User: The target is a cyclic nucleotide-binding domain-containing protein from Candidatus Marinimicrobia.

Target sequence: MSETSMTIVENIVSCPLFHGLEIHEIDVFHTAFETKVYKEGEPIMSEGDPGSSIVILTKGLVSISKALTLQPASSVDDTREKALITLSAQIRPFFGEMALVRDDAKRTATVKAETDCEIIELEKGAFIKVLKANPEIGYRVMYNVARKLAGDLQRESQNVLKLTTAFSLILDE

Starting minibinder: MNPYDILLKYMYKWKEEKKNYSDPKERLELFRKYMKEAMDEIYREIEKAGGGISDVQGMEAVNIQLHIRIMEKYLEAKL

A model of the two together, with the target as the first chain:
Amino acid sequence: MSETSMTIVENIVSCPLFHGLEIHEIDVFHTAFETKVYKEGEPIMSEGDPGSSIVILTKGLVSISKALTLQPASSVDDTREKALITLSAQIRPFFGEMALVRDDAKRTATVKAETDCEIIELEKGAFIKVLKANPEIGYRVMYNVARKLAGDLQRESQNVLKLTTAFSLILDE
Amino acid sequence: MNPYDILLKYMYKWKEEKKNYSDPKERLELFRKYMKEAMDEIYREIEKAGGGISDVQGMEAVNIQLHIRIMEKYLEAKL
């Protein structure tokens, strides 16, 4: 183990992807980690692009936005509305986990560097190679992915009901 | 905090208070007032969550803002 490898692992140990793993267990992924840097203003992920990696933000500030489409391509003015939410690296957020479980995953939002940023990228092929070589660690990592996806699904299901309720109140007009 | 709960809180407030107005134009202006208050509260609560905003709550705020505009257009069409 190199000093550089251990520094990267310590930097990302708090990422939810690795919940319940110890530092030496996360270090098995060191050959799959790829550090990338982005200048302020560069896109890290673009909505609609194919995705084949998970990204962990380790330095800087990003914005997350989604183009809003109310009509097919002819409603350009209505598609200009975007919400911009900013995230800092402090919470070690990860993005793009759908790439691990779907072959044709598309990015669901645009992630853009709002400052100079650093990320750790885990390309699907390299990541799966590590999981195959370390099946007990791989089980725990994939369980963490499944836990996040299950929570997201439950929350979205509840949100659909709440939005439907809001529309029912409007339709009484 | 779930931003959709804040949306519903203000939707119910609007539903109750719109009964004091028979003019659709006045009901629409009341809707705009409460939806502005809802969005202001949503962003305040996201900021209070400490230095970072989770991508889930941020995207929920985006979706709410879009759907408020859709509901507003529906009410405008009934003027």

All structures and binding effects here are computed, not observed.

The binder's L8 rests on target K162, T165 and A166, while its E60 forms a salt bridge with R155 and a hydrogen bond with N159. Is L8D+E60I predicted to bind worse than the starting baseline?

Advisor: Yes, far worse, and no reliable complex emerges. Putting charge into a packed site and removing a salt bridge could each be responsible.

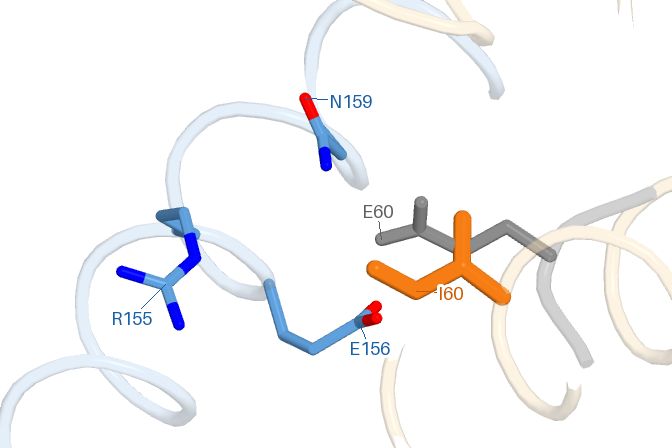
E60I beside R155, E156 and N159, with the old side chain gray, the new one orange and target residues blue. These views use one predicted model apiece and draw its polar contacts as dashes; a bond that most other predictions lack is treated as absent in the text.

User: The binder's K18 pairs with target E173, K78 also contacts E173, and F31 touches I170. Characterise the predicted effect of K18Q+F31L+K78A.

Advisor: Neutral: binding is about the same, so the baseline stays. L31 still meets target I170, Q18 only grazes E173, and A78 has no stable contact. Binder K15 gains a hydrogen bond to target L169's backbone. The two lysines seem dispensable.

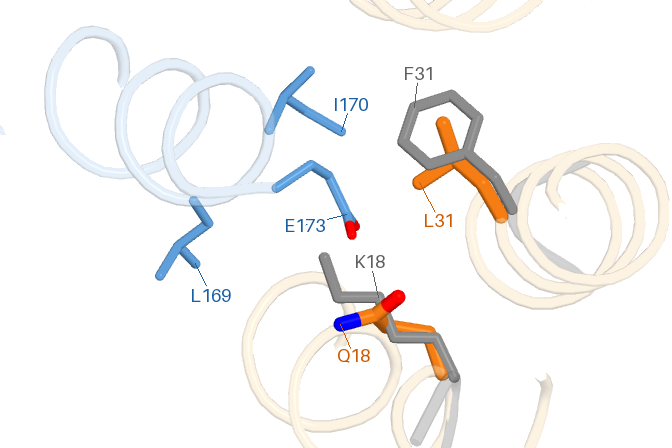
K18Q+F31L near target L169, I170 and E173.

User: Binder Y12, F31 and L66 lie against target L169, I170 and L68, respectively. Would Y12N+F31R+L66I be a stronger or weaker candidate?

Advisor: Much weaker, the prediction suggests, with no dependable binding mode. Two aromatic residues facing hydrophobic partners become polar or charged, a plausible cost, though isoleucine's branching could also matter.

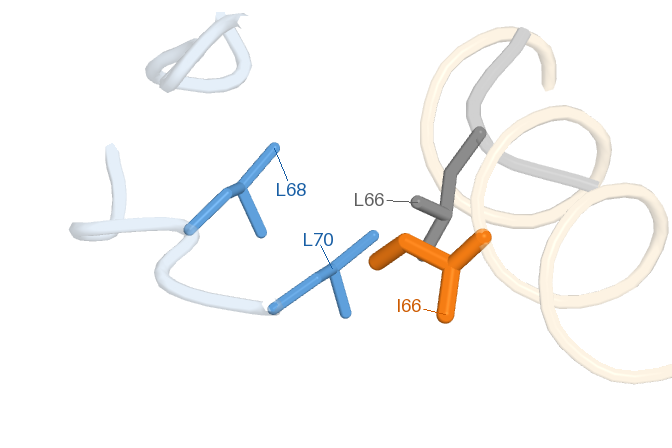
L66I near target L68 and L70.

User: Binder D5 and R69 form salt bridges with target K162 and E81, and Q57 brushes R155. Is D5R+Q57M+R69Y expected to bind worse?

Advisor: Yes, far worse in the model, which cannot place it confidently. Neither original charge pair can form, and R5 would probably repel target K162.

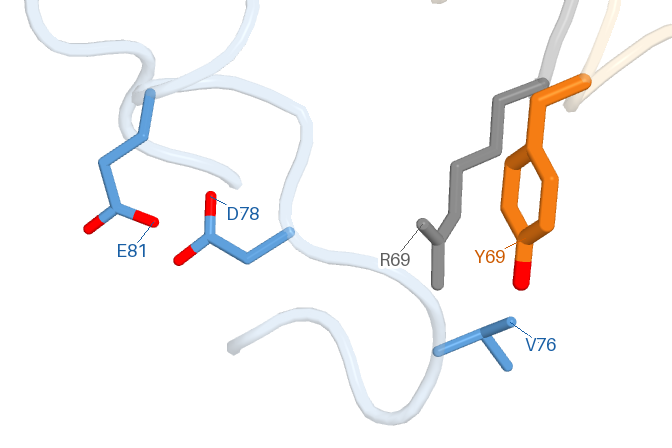
R69Y near target V76, D78 and E81.

User: D5Q+W14I changes that same partner of target K162, plus the tryptophan against target I170 and E173. What is its predicted effect?

Advisor: Strongly unfavourable, with no trustworthy pose. Glutamine cannot make a salt bridge, and isoleucine offers less surface than tryptophan. Either may explain the loss.

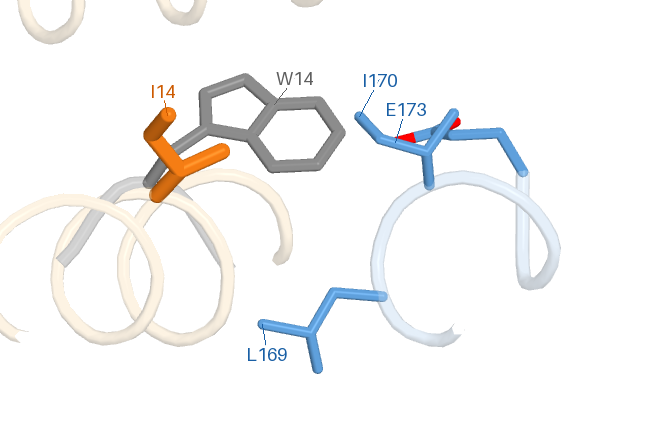
W14I near target L169, I170 and E173, with the variant overlaid on the earlier design's pose.

User: In the binder's third helix, N63 has no lasting target contact, while Y74 touches target I170 and L171. Would N63E+Y74R be stronger or weaker?

Advisor: Stronger, by prediction, and it becomes the baseline. E63 still has no stable partner, and R74 retains target I170, presumably through its aliphatic stem. Binder G51 and G52 gain backbone hydrogen bonds to target I91, and Y43 gains one to L84, while other packing on I170 thins. The binder may sit differently, but the mutated residues' contacts do not explain the gain.

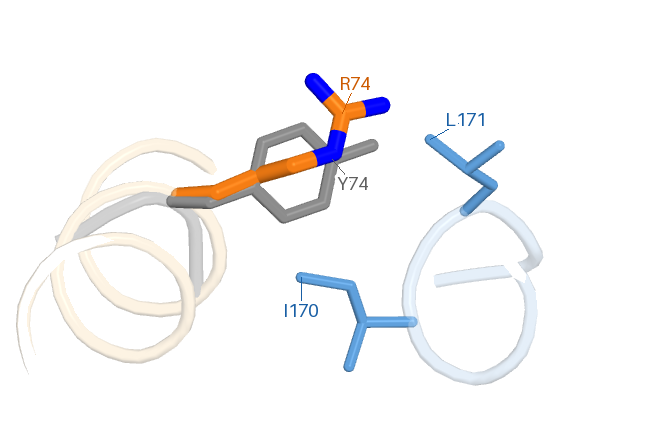
Y74R near target I170 and L171, with the old binder overlaid on the new pose.

User: Binder M11 contacts target A166 and L169, and G58 skims I85. Is M11S+G58A modelled as worse than this baseline?

Advisor: No, it is better, and both mutations carry forward. S11 keeps only target A166, while A58 lightly touches I64, I85 and L87. Alanine may steady the helix and begin filling that hydrophobic patch, though its contribution is not isolated.

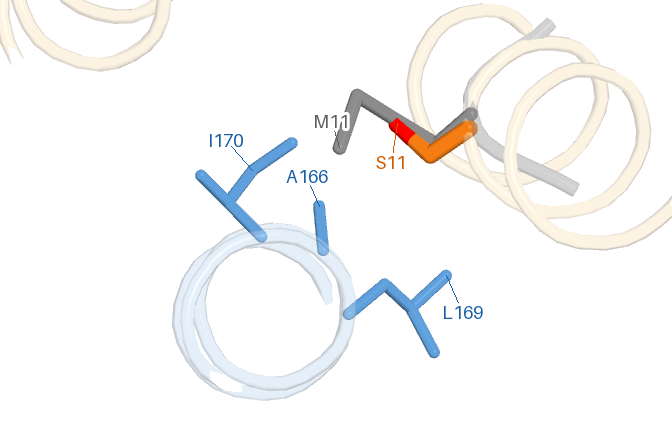
M11S near target A166, L169 and I170.

User: Binder L7 touches target A166, L8 covers K162, T165 and A166, and V62 sits on I64, A83 and I85. Characterise the expected effect of L7E+L8R+V62S.

Advisor: Very unfavourable: the prediction yields no convincing complex. Three hydrophobic side chains become charged or polar, probably weakening packing on both the target's helix and its strands.

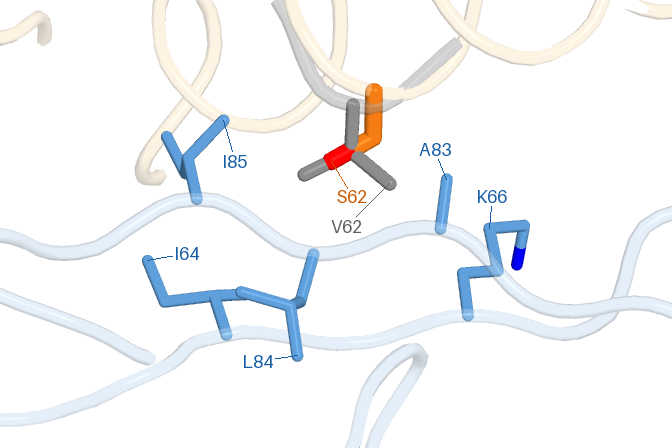
V62S near target I64, A83 and I85, with the variant superimposed on the earlier design's pose.

User: Binder Y4 lies along target N159, K162 and L163, and A58 grazes I64, I85 and L87. Q65 touches target A83 and hydrogen-bonds to L84's backbone. Would Y4L+A58V+Q65R be stronger or weaker?

Advisor: Far weaker, as computed, so it is dropped. All three keep their partners, and V58 even packs more fully. Elsewhere, binder N2, S11 and I70 lose contact with target R155, A166 and L68. Valine might wedge the surfaces apart, but the contacts leave the size of the loss unexplained.

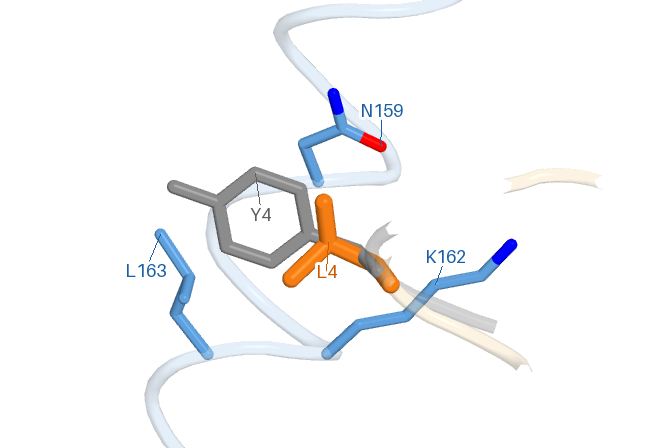
Y4L beside target N159, K162 and L163.

User: Binder I46 lightly contacts target L87 and I91, E60 engages R155 and N159, and Q65 meets A83 and L84. Is I46D+E60M+Q65L predicted to be worse?

Advisor: Yes, much worse, without a reliable pose. Methionine and leucine cannot reproduce the old polar side-chain bonds, and aspartate brings charge near a hydrophobic patch. Each is a plausible cause.

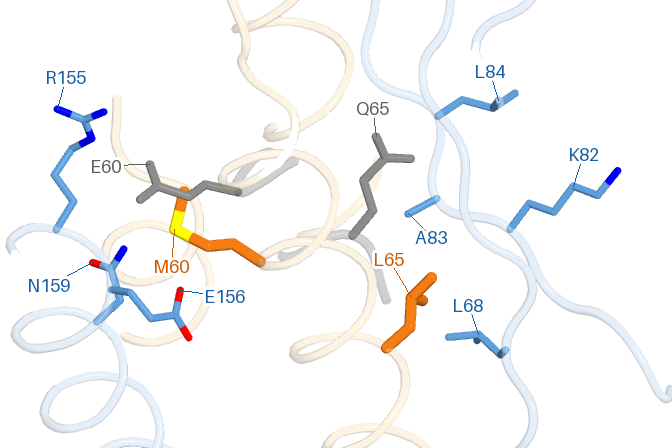
E60M+Q65L near target A83, L84, R155 and N159.

User: Binder L7 and L8 both touch target A166, and R27 pairs with E173. How does L7A+L8I+R27P affect predicted binding?

Advisor: It suffers badly, and no credible complex forms. Proline removes the salt bridge and may distort the binder's second helix, while alanine and isoleucine could loosen the fit around target A166.

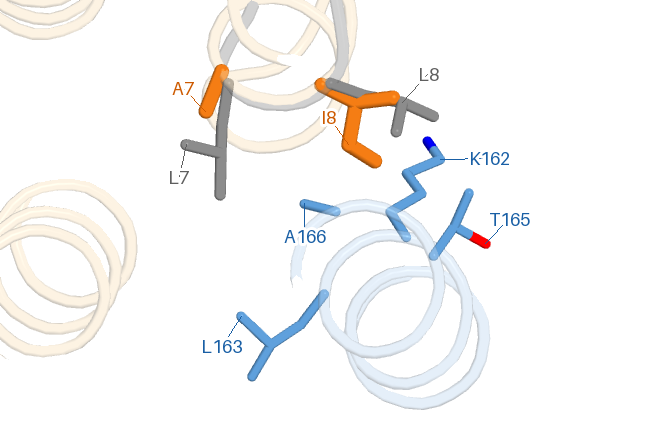
L7A+L8I near target K162, T165 and A166, with the variant overlaid on the earlier design's pose.

User: Binder S11 touches target A166, K73 forms a salt bridge with E81, and K78 contacts E173 and its backbone. Would S11Y+K73R+K78Y be stronger or weaker?

Advisor: Much weaker in the model, with no dependable placement. Arginine preserves the charge, so the tyrosines are likelier causes. A rigid ring at binder position 11 may not fit where serine or flexible methionine does.

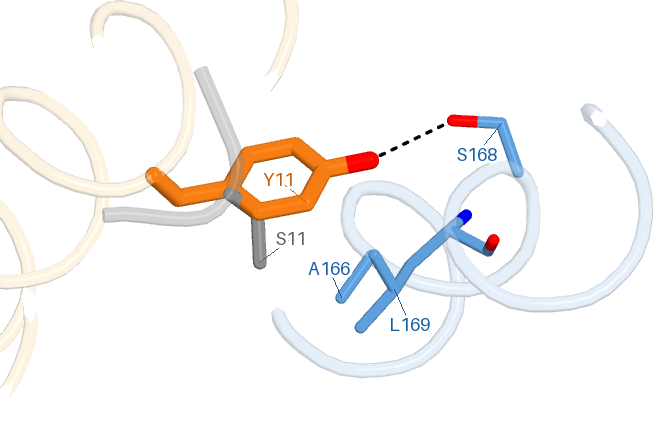
S11Y near target A166, S168 and L169.

User: L8F+Q65N changes the leucine on target K162, T165 and A166, and the glutamine bonded to target L84. Is it expected to bind worse?

Advisor: Yes, far worse, and the predicted pose is unreliable. Phenylalanine may crowd the site, and asparagine may be too short to reach the target backbone.

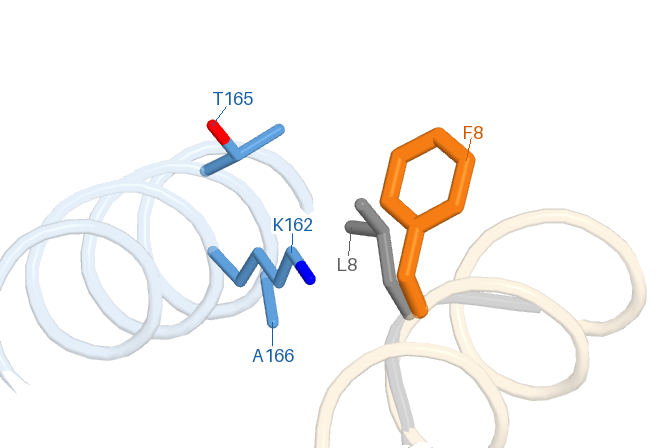
L8F near target K162, T165 and A166, with the variant superimposed on the earlier design's pose.

User: Binder I53, in a loop, touches target I91 and P93. D55 touches target F95 and hydrogen-bonds to G96's backbone, and both residues make backbone bonds with F94. Characterise the predicted effect of I53F+D55A.

Advisor: Neutral: binding is essentially unaltered, and the baseline stays. F53 adds target L87, while A55 loses the G96 bond, and both bonds to F94 survive. The gain and loss may cancel, or both may be minor.

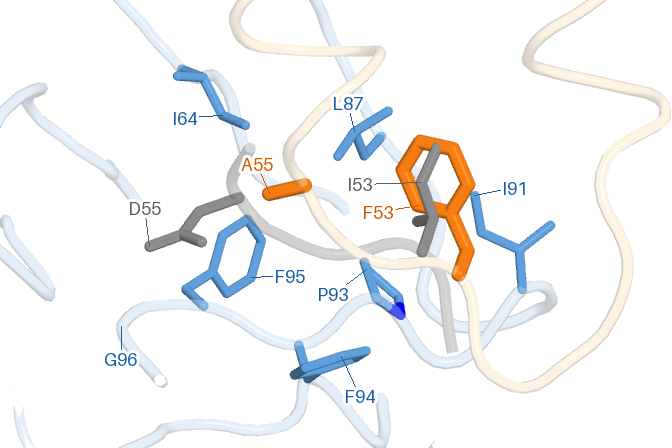
I53F+D55A near target L87, I91, P93, F94 and G96.

User: Binder D55 meets target F94, F95 and G96, M59 rests on K66 and A109, and K73 pairs with E81. Would D55A+M59L+K73R be stronger or weaker?

Advisor: Stronger, according to the prediction, so it becomes the baseline. A55 keeps only target F95, L59 brushes I64, T108 and A109, and R73 preserves the salt bridge. The binder loop rearranges, with G51 and S54 contacting target I91 in place of G52 and I53. Removing a charge beside F95 might help, but the earlier D55A variant shows no gain, so the cause is uncertain.

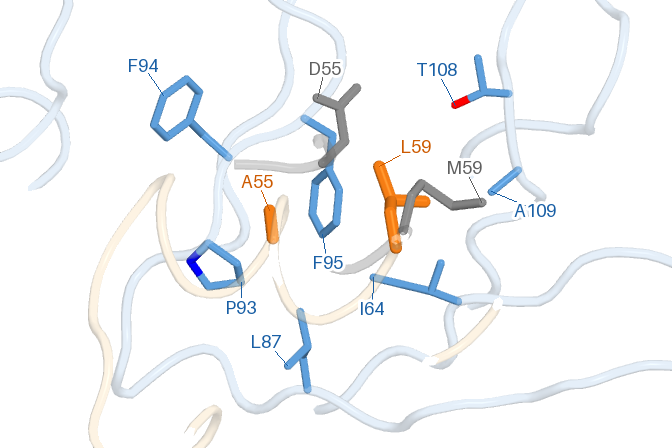
D55A+M59L near target I64, F95, T108 and A109.

User: In this baseline, binder D23, I53 and I64 all lack stable target contacts. Is D23S+I53F+I64V predicted to bind worse?

Advisor: No, it is better, and all three carry forward. S23 and V64 stay clear of the target, but F53 lies against target L87, I91 and P93, with backbone bonds to I91 and F94. Binder G52 also bonds to target S14 and I91. The ring plausibly anchors the loop, though it is not tested alone. Earlier, I53 already engages this patch, which may explain why I53F+D55A adds nothing.

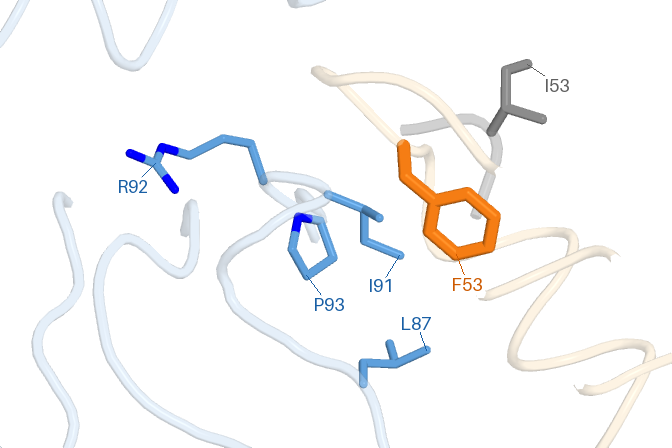
I53F near target L87, I91, R92 and P93.

User: Binder E63 grazes target K66, L66 nestles among A67, L68, K82 and A83, and I70 touches F167. What is the expected effect of E63R+L66F+I70T?

Advisor: Strongly unfavourable in the prediction, so it is dropped. R63 gains a salt bridge with target E156 and T70 keeps F167, but F66 retains only L68. Binder F53, A58 and L59 also lose contacts. The bulkier ring may disturb how the helix sits, outweighing the new charge pair.

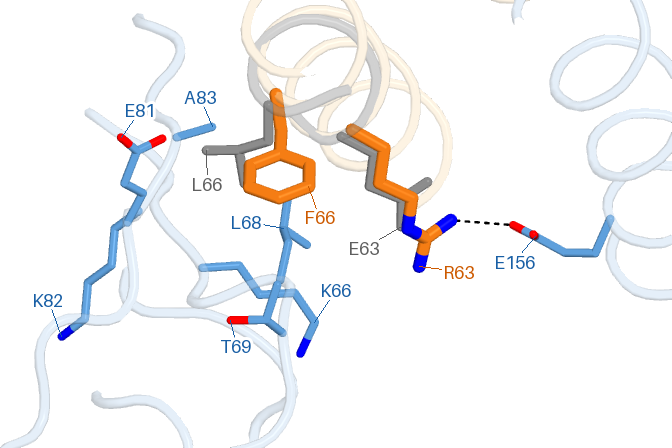
E63R+L66F near target K66, L68, A83 and E156.

User: Which design is best overall, and what does this target want?

Advisor: The best carries M11S+D23S+I53F+D55A+G58A+M59L+I64V+N63E+K73R+Y74R. It is predicted to bind far better than the start, with a confidently modelled interface.

Final sequence: MNPYDILLKYSYKWKEEKKNYSSPKERLELFRKYMKEAMDEIYREIEKAGGGFSAVQALEAVEVQLHIRIMERRLEAKL

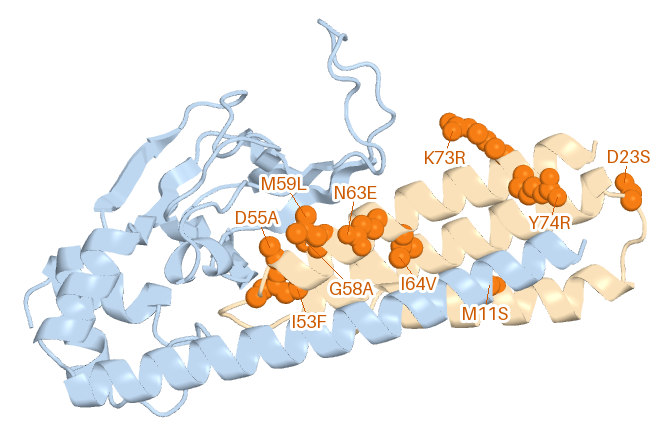
The final complex, with the target pale blue, the binder pale orange and side chains that differ from the start as orange spheres.

Because mutations come in groups, individual preferences are inferences. Along the target helix from K162 to L171, the predictions favour hydrophobic packing from binder Y4, L7, L8, W14, I70 and M71, with small serine accepted at 11. Every variant replacing L8 is predicted to fare far worse.

On the target's strands and adjoining loops, they favour aromatic F53 against L87, I91 and P93, small alanines at binder positions 55 and 58, and aliphatic L59, V62 and L66. Binder Q65 supplies a polar side chain long enough to reach target L84's backbone.

They also favour complementary charges: acidic binder D5 and E60 opposite target K162 and R155, and basic R69 and R73 opposite E81. Binder K18 and K78 appear less important. The predictions argue against breaking the salt bridges at binder positions 5, 60 and 69, adding charge to hydrophobic contacts, placing proline within a helix, or putting aromatic rings at binder positions 8, 11 and 66.